# Shaping a minibinder for a DUF6883 domain

The surface this binder covers combines strands bearing hydrophobic side chains, helices carrying positive charges, and the loops beside them. It belongs to a DUF6883 domain-containing protein from Phenylobacterium sp.

Target sequence: MRLPKGELAIVDDRKVIDYLLSSTHPIGRHKAQVFKSALGLTAEGAFFFKDELRRAAIEGEAEITGQDAYGVRFRIDFQLTLNSKTAVIRSAWLSPATDQPPVFLTAFVV

The 74-residue starting minibinder meets it with two helices: SKQFRKDVRKMVKLYRKTAREEARRSGDPNALPYYRSELKHDAIEWLQAIASKEYAQEIKDMVEEGFAKKDDDQ

Here is the predicted structure of the unmutated complex.
Amino acid sequence: MRLPKGELAIVDDRKVIDYLLSSTHPIGRHKAQVFKSALGLTAEGAFFFKDELRRAAIEGEAEITGQDAYGVRFRIDFQLTLNSKTAVIRSAWLSPATDQPPVFLTAFVV
Amino acid sequence: SKQFRKDVRKMVKLYRKTAREEARRSGDPNALPYYRSELKHDAIEWLQAIASKEYAQEIKDMVEEGFAKKDDDQ
Repeated sequence: MRLPKGELAIVDDRKVIDYLLSSTHPIGRHKAQVFKSALGLTAEGAFFFKDELRRAAIEGEAEITGQDAYGVRFRIDFQLTLNSKTAVIRSAWLSPATDQPPVFLTAFVV
Repeated sequence: SKQFRKDVRKMVKLYRKTAREEARRSGDPNALPYYRSELKHDAIEWLQAIASKEYAQEIKDMVEEGFAKKDDDQ
């Protein structure tokens, strides 16, 4: 299915730069190391990665992974090609219970 | 193995710490439950993805148990 209101999806710059692509974040650095080794993707590519995440939110095949008082959680797996390398990215999104635009939660290479 | 479980417990502590830091940065004193929920699910998805499939249920159980504790019990 499509992510509800995926064209309006919110991707927080801090989550991309200071967590997922951060070499120093206590947890995020482990994900960042794989982004770097699999794709050469680092903080310098943050705008590219944010654009790819927004494209995935619009075009990607979304699967429901859970639901609670905060809303419905979705998973979108998509291919990313950078530096002549290709990987599958697993991304997680929250569609809030208030029918607001979805919010990017996290992503990692699978 | 014993090392695997130690690694999962260590990661859960780091995820809980991160949730408190995000709640603190938000400036909203009521934001902690939201960030704990977000980081709990982040932990389950990530740890299950990097571990062998045979550990998937144990990881989910350990993460949920670790997040069920109060912050002052860590």

All structures and binding outcomes here are computed predictions, not measurements. Each variant is made from the working design, the best one so far.

## Helix 1 and the neighbouring strands

What does Y15F+R25D do, given that binder Tyr15 rests on target Ile27 and binder Arg25 lies near target Arg14?

Result: By the model, this variant is more likely to bind, and it becomes the working design. Phe15 keeps the Ile27 contact, Asp25 only grazes Arg14, and binder Glu22 gains a salt bridge to target Lys15. Relieving repulsion between the arginines may help, though neither mutation is tested alone.

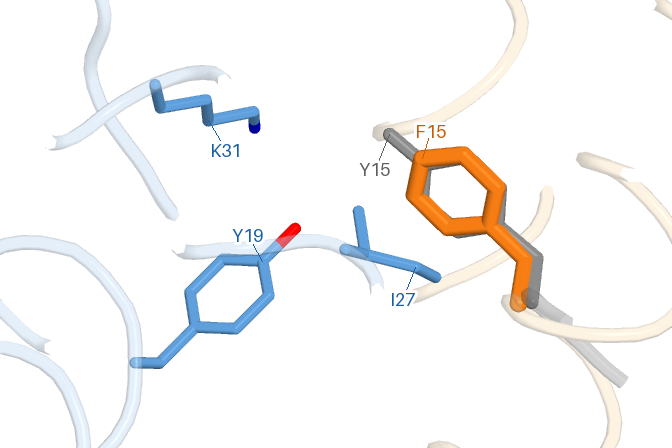
Y15F beside target Tyr19, Ile27 and Lys31, with the old side chain gray, the new one orange and target residues blue. Throughout, dashed lines are the polar contacts of just the one model drawn; the text goes by what most predictions agree on, which may be fewer bonds.

Binder Thr18 touches target His25, while His41 on binder helix 2 hydrogen-bonds to target Arg73. How does T18M+H41R fare?

Result: The predicted chance of binding is about the same, so the working design stays. Met18 adds contacts with target Tyr19 and Ile27. Arg41 bonds to the backbone of target Thr65 but puts positive charge beside Arg73, so gains and costs may cancel.

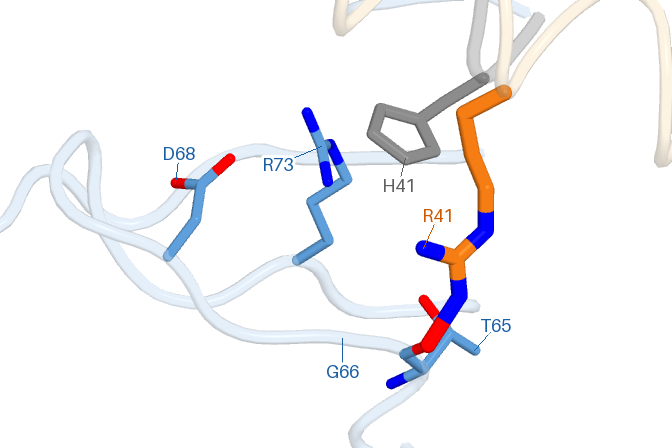
H41R beside target Thr65, Asp68 and Arg73.

## Around target Ile27 and Tyr70

Binder Leu14 and Phe15 lie against target Ile27, and binder Tyr34 against target Tyr70 and Leu94. What follows from L14M+F15W+Y34R?

Result: The model finds binding far less likely. Met14 and Trp15 still meet Ile27, and Arg34 keeps a backbone hydrogen bond to Tyr70 but loses Leu94. A flexible, charged side chain probably covers that hydrophobic spot less well than a ring.

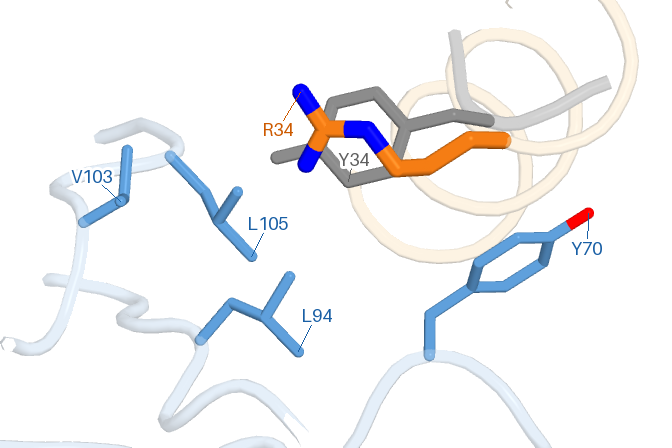
Y34R beside target Tyr70 and Leu94.

What if L14A+Y34E shrinks the side chain on target Ile27 and places an acid by target Tyr70 and Leu94?

Result: This variant is less likely to bind, by the model. Ala14 still touches Ile27, while Glu34 holds Tyr70 but not Leu94. Both charges lose the same contact, which suggests that the missing ring matters.

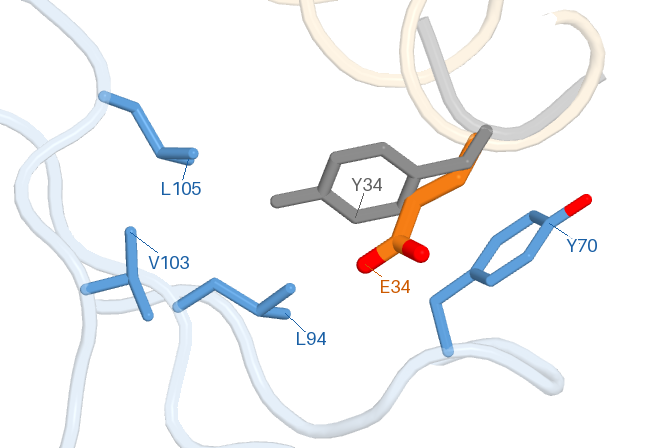
Y34E beside target Tyr70 and Leu94.

## The middle of helix 2 and its surroundings

Binder His41 bonds to target Arg73, and binder Trp46 nestles against target His30, Lys31 and Phe108. What is the effect of H41Q+W46F?

Result: Binding becomes far less likely in the model. Gln41 touches Arg73 without the hydrogen bond, and Phe46 meets the same partners with a smaller ring. Either the lost bond or thinner packing could be responsible.

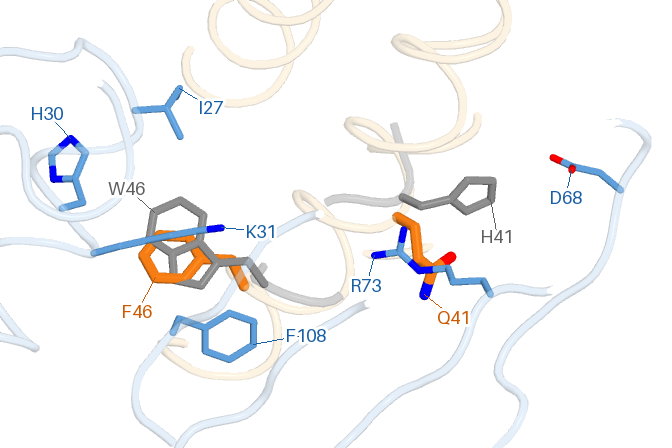
H41Q and W46F beside target His30, Lys31, Arg73 and Phe108.

Binder Asp42 hydrogen-bonds to target Tyr19 and Thr106 and forms a salt bridge with target Lys31. What happens when L14W+D42V changes it along with the leucine on target Ile27?

Result: The variant is far less likely to bind, by the model, which cannot place it reliably. Valine can make none of the aspartate's polar bonds, a plausible cause, although the bulky Trp14 may contribute.

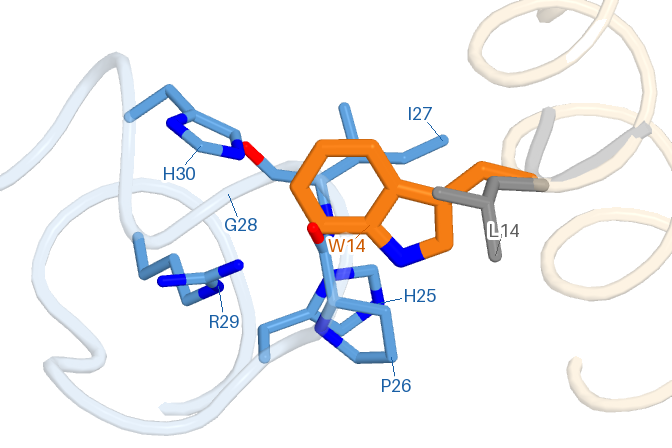
L14W laid onto the earlier design's pose, beside target His25, Pro26 and Ile27.

Binder Glu45 only brushes target Thr65, Arg75 and Phe108, while binder Tyr34 covers target Tyr70 and Leu94. Where does Y34K+E45D lead?

Result: The model rates it far less likely to bind. Asp45 contacts Phe108, but Lys34 gives up Leu94 as arginine and glutamate do, again suggesting a need for hydrophobic cover.

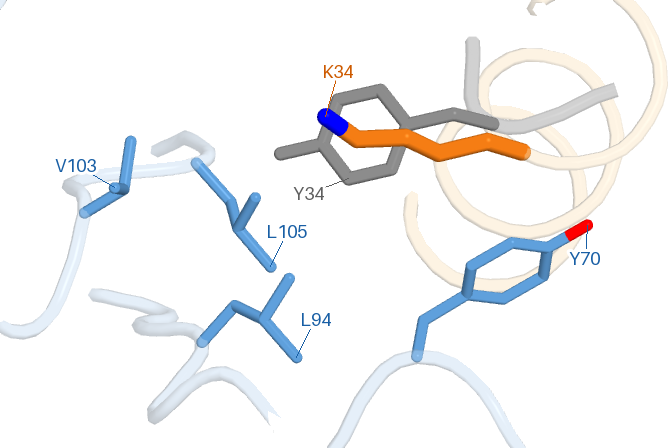
Y34K beside target Tyr70 and Leu94.

How about D42W+A49L, which enlarges both the aspartate bonded to target Tyr19, Lys31 and Thr106 and the alanine against target Phe108?

Result: Predicted binding is far less likely, and no dependable arrangement emerges. Loss of the aspartate's bonds or crowding at either site could explain it.

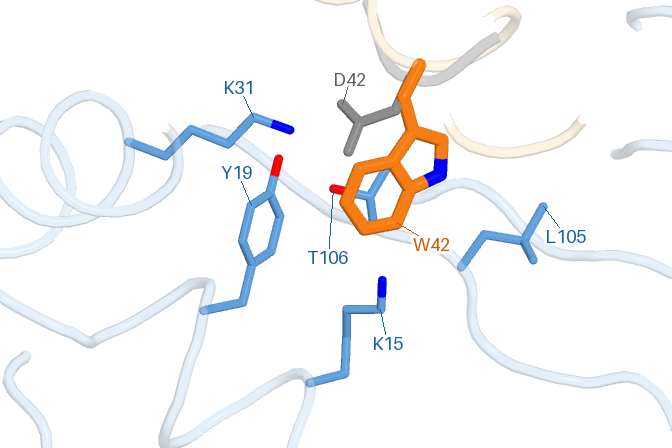
D42W laid onto the earlier design's pose, beside target Tyr19, Lys31 and Thr106.

## From target Lys15 to Phe108

Binder Glu22 pairs with target Lys15, while binder Pro33 and Glu45 skim target Tyr70 and Phe108, respectively. What does E22D+P33K+E45K bring?

Result: By the model, binding is far less likely, and the binder shifts position. The shorter Asp22 loses the salt bridge, and both lysines make little contact. Added positive charge may also suit this basic surface poorly.

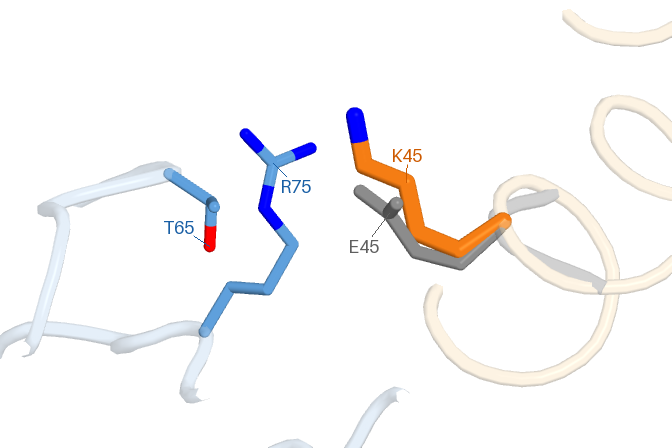
E45K beside target Thr65 and Arg75.

Binder Glu38 pairs with target Lys15 and touches target Leu105. What if L14D+E38V+E45I replaces it, the leucine on target Ile27 and the glutamate skimming target Phe108?

Result: The model judges this variant more likely to bind, and it becomes the working design. Asp14 stays on Ile27, Val38 keeps Leu105 without the salt bridge, and Ile45 settles onto Phe108. Nonpolar side chains plausibly match these strand residues better than glutamates, though no single mutation can take the credit.

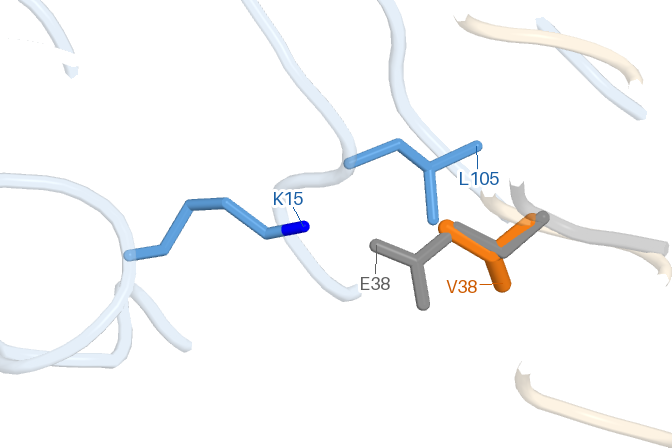
E38V beside target Lys15 and Leu105.

Binder Ser37 touches target Tyr70, and binder Ala49 touches target Phe108. How does S37P+A49W turn out?

Result: It is far less likely to bind, by the model, and its placement is uncertain. Proline may distort helix 2, and tryptophan may not fit where alanine sits.

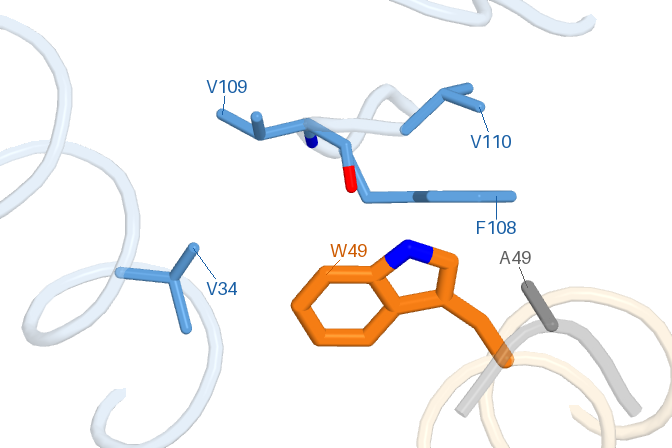
A49W beside target Phe108 and Val110.

Binder Glu22 pairs with target Lys15, binder Ile45 and Trp46 share target Phe108, and Trp46 also meets target His30 and Lys31. What comes of E22Y+I45L+W46Y?

Result: The model makes binding far less likely. Leu45 keeps Phe108 and adds target Arg90, but Tyr22 loses the salt bridge and Tyr46 loses His30. As with phenylalanine, a single ring may be too small at position 46.

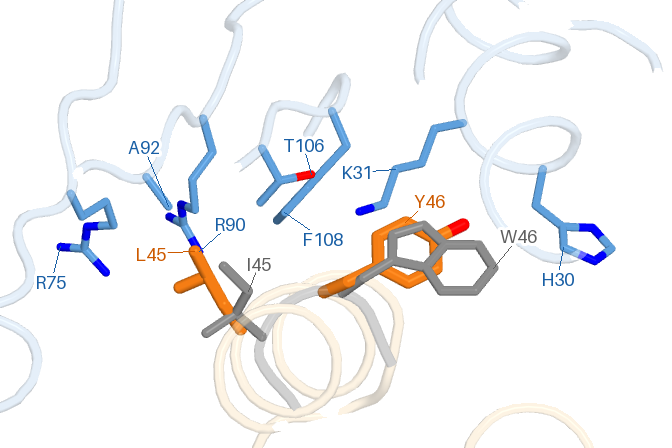
I45L and W46Y beside target His30, Lys31, Arg90 and Phe108.

## Around target Tyr19 and Arg73

What happens when D14V+D42E puts valine against target Ile27 and lengthens the acid bonded to target Tyr19, Lys31 and Thr106?

Result: Binding is predicted to be far less likely. Val14 adds target Pro26, while Glu42 keeps its bonds to Tyr19 and Lys31 but loses the one to Thr106. Some helix 1 contacts also go, so length as well as charge may matter at position 42.

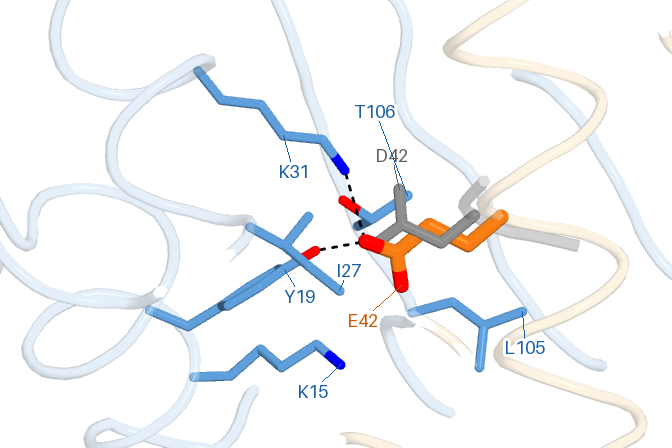
D42E beside target Tyr19, Lys31 and Thr106.

Binder Phe15 meets target Ile27, binder Tyr34 covers target Tyr70 and Leu94, and binder His41 bonds to target Arg73. How does F15W+Y34K+H41F compare?

Result: This variant is far less likely to bind in the model. Trp15 keeps Ile27, and Phe41 lies against target Thr65, Arg73 and Leu105 without a hydrogen bond. Lys34 again misses Leu94, and these losses probably outweigh the added packing.

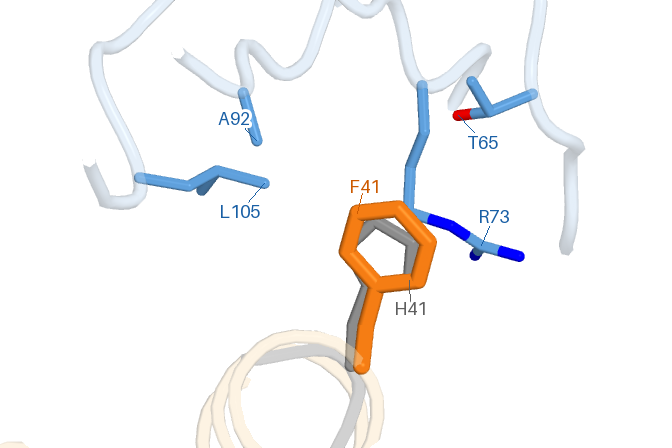
H41F beside target Thr65, Arg73 and Leu105.

What does F15Y+E22M do by restoring the tyrosine on target Ile27 and replacing the glutamate paired with target Lys15?

Result: Binding is less likely, by the model. Tyr15 keeps Ile27, though binder Met11 loses it, and Met22 trades the salt bridge for contact with target Tyr19. That trade or the restored hydroxyl may be the cost.

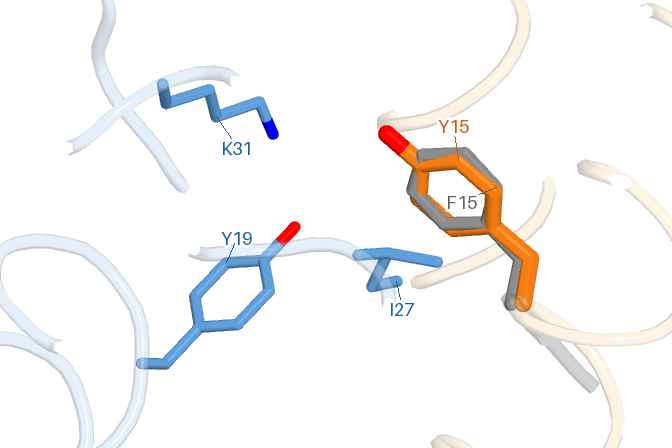
F15Y beside target Tyr19, Ile27 and Lys31.

Binder Val38 rests on target Leu105, one turn from binder Asp42 and its bonds to target Tyr19, Lys31 and Thr106. What about V38F+D42Q?

Result: The model finds it far less likely to bind and offers no trustworthy arrangement. Neutral glutamine cannot form the salt bridge, and phenylalanine may crowd the strand.

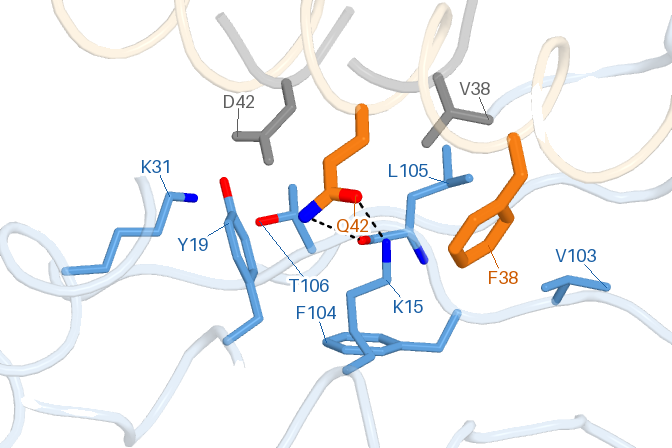
V38F and D42Q beside target Tyr19, Lys31, Leu105 and Thr106.

## The whole interface

The best design carries Y15F+R25D and L14D+E38V+E45I, and by the model it is far more likely to bind than the starting design.

Its sequence: SKQFRKDVRKMVKDFRKTAREEARDSGDPNALPYYRSVLKHDAIIWLQAIASKEYAQEIKDMVEEGFAKKDDDQ

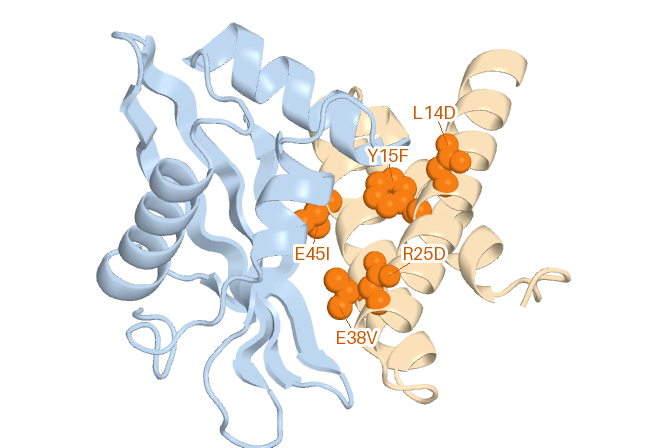
The final complex, with the target pale blue, the binder pale orange and side chains that differ from the start as orange spheres.

The predictions favor a helix 2 with a polar centre and hydrophobic flanks, though mutations come in groups and each preference is an inference. At the centre, binder Asp42 engages target Tyr19, Lys31 and Thr106, and binder His41 bonds to target Arg73. On one flank, binder Tyr34 covers target Tyr70 and Leu94, and a compact Val38 meets target Leu105. On the other, binder Ile45, the large Trp46 and the small Ala49 gather around target Phe108.

On helix 1, they favor Phe15 against target Ile27, an acid at position 22 long enough to reach target Lys15, and no positive charge at position 25, facing target Arg14. They argue against any replacement of Asp42, a charge at 34, a smaller ring at 46, proline at 37, and bulky side chains at 38 or 49.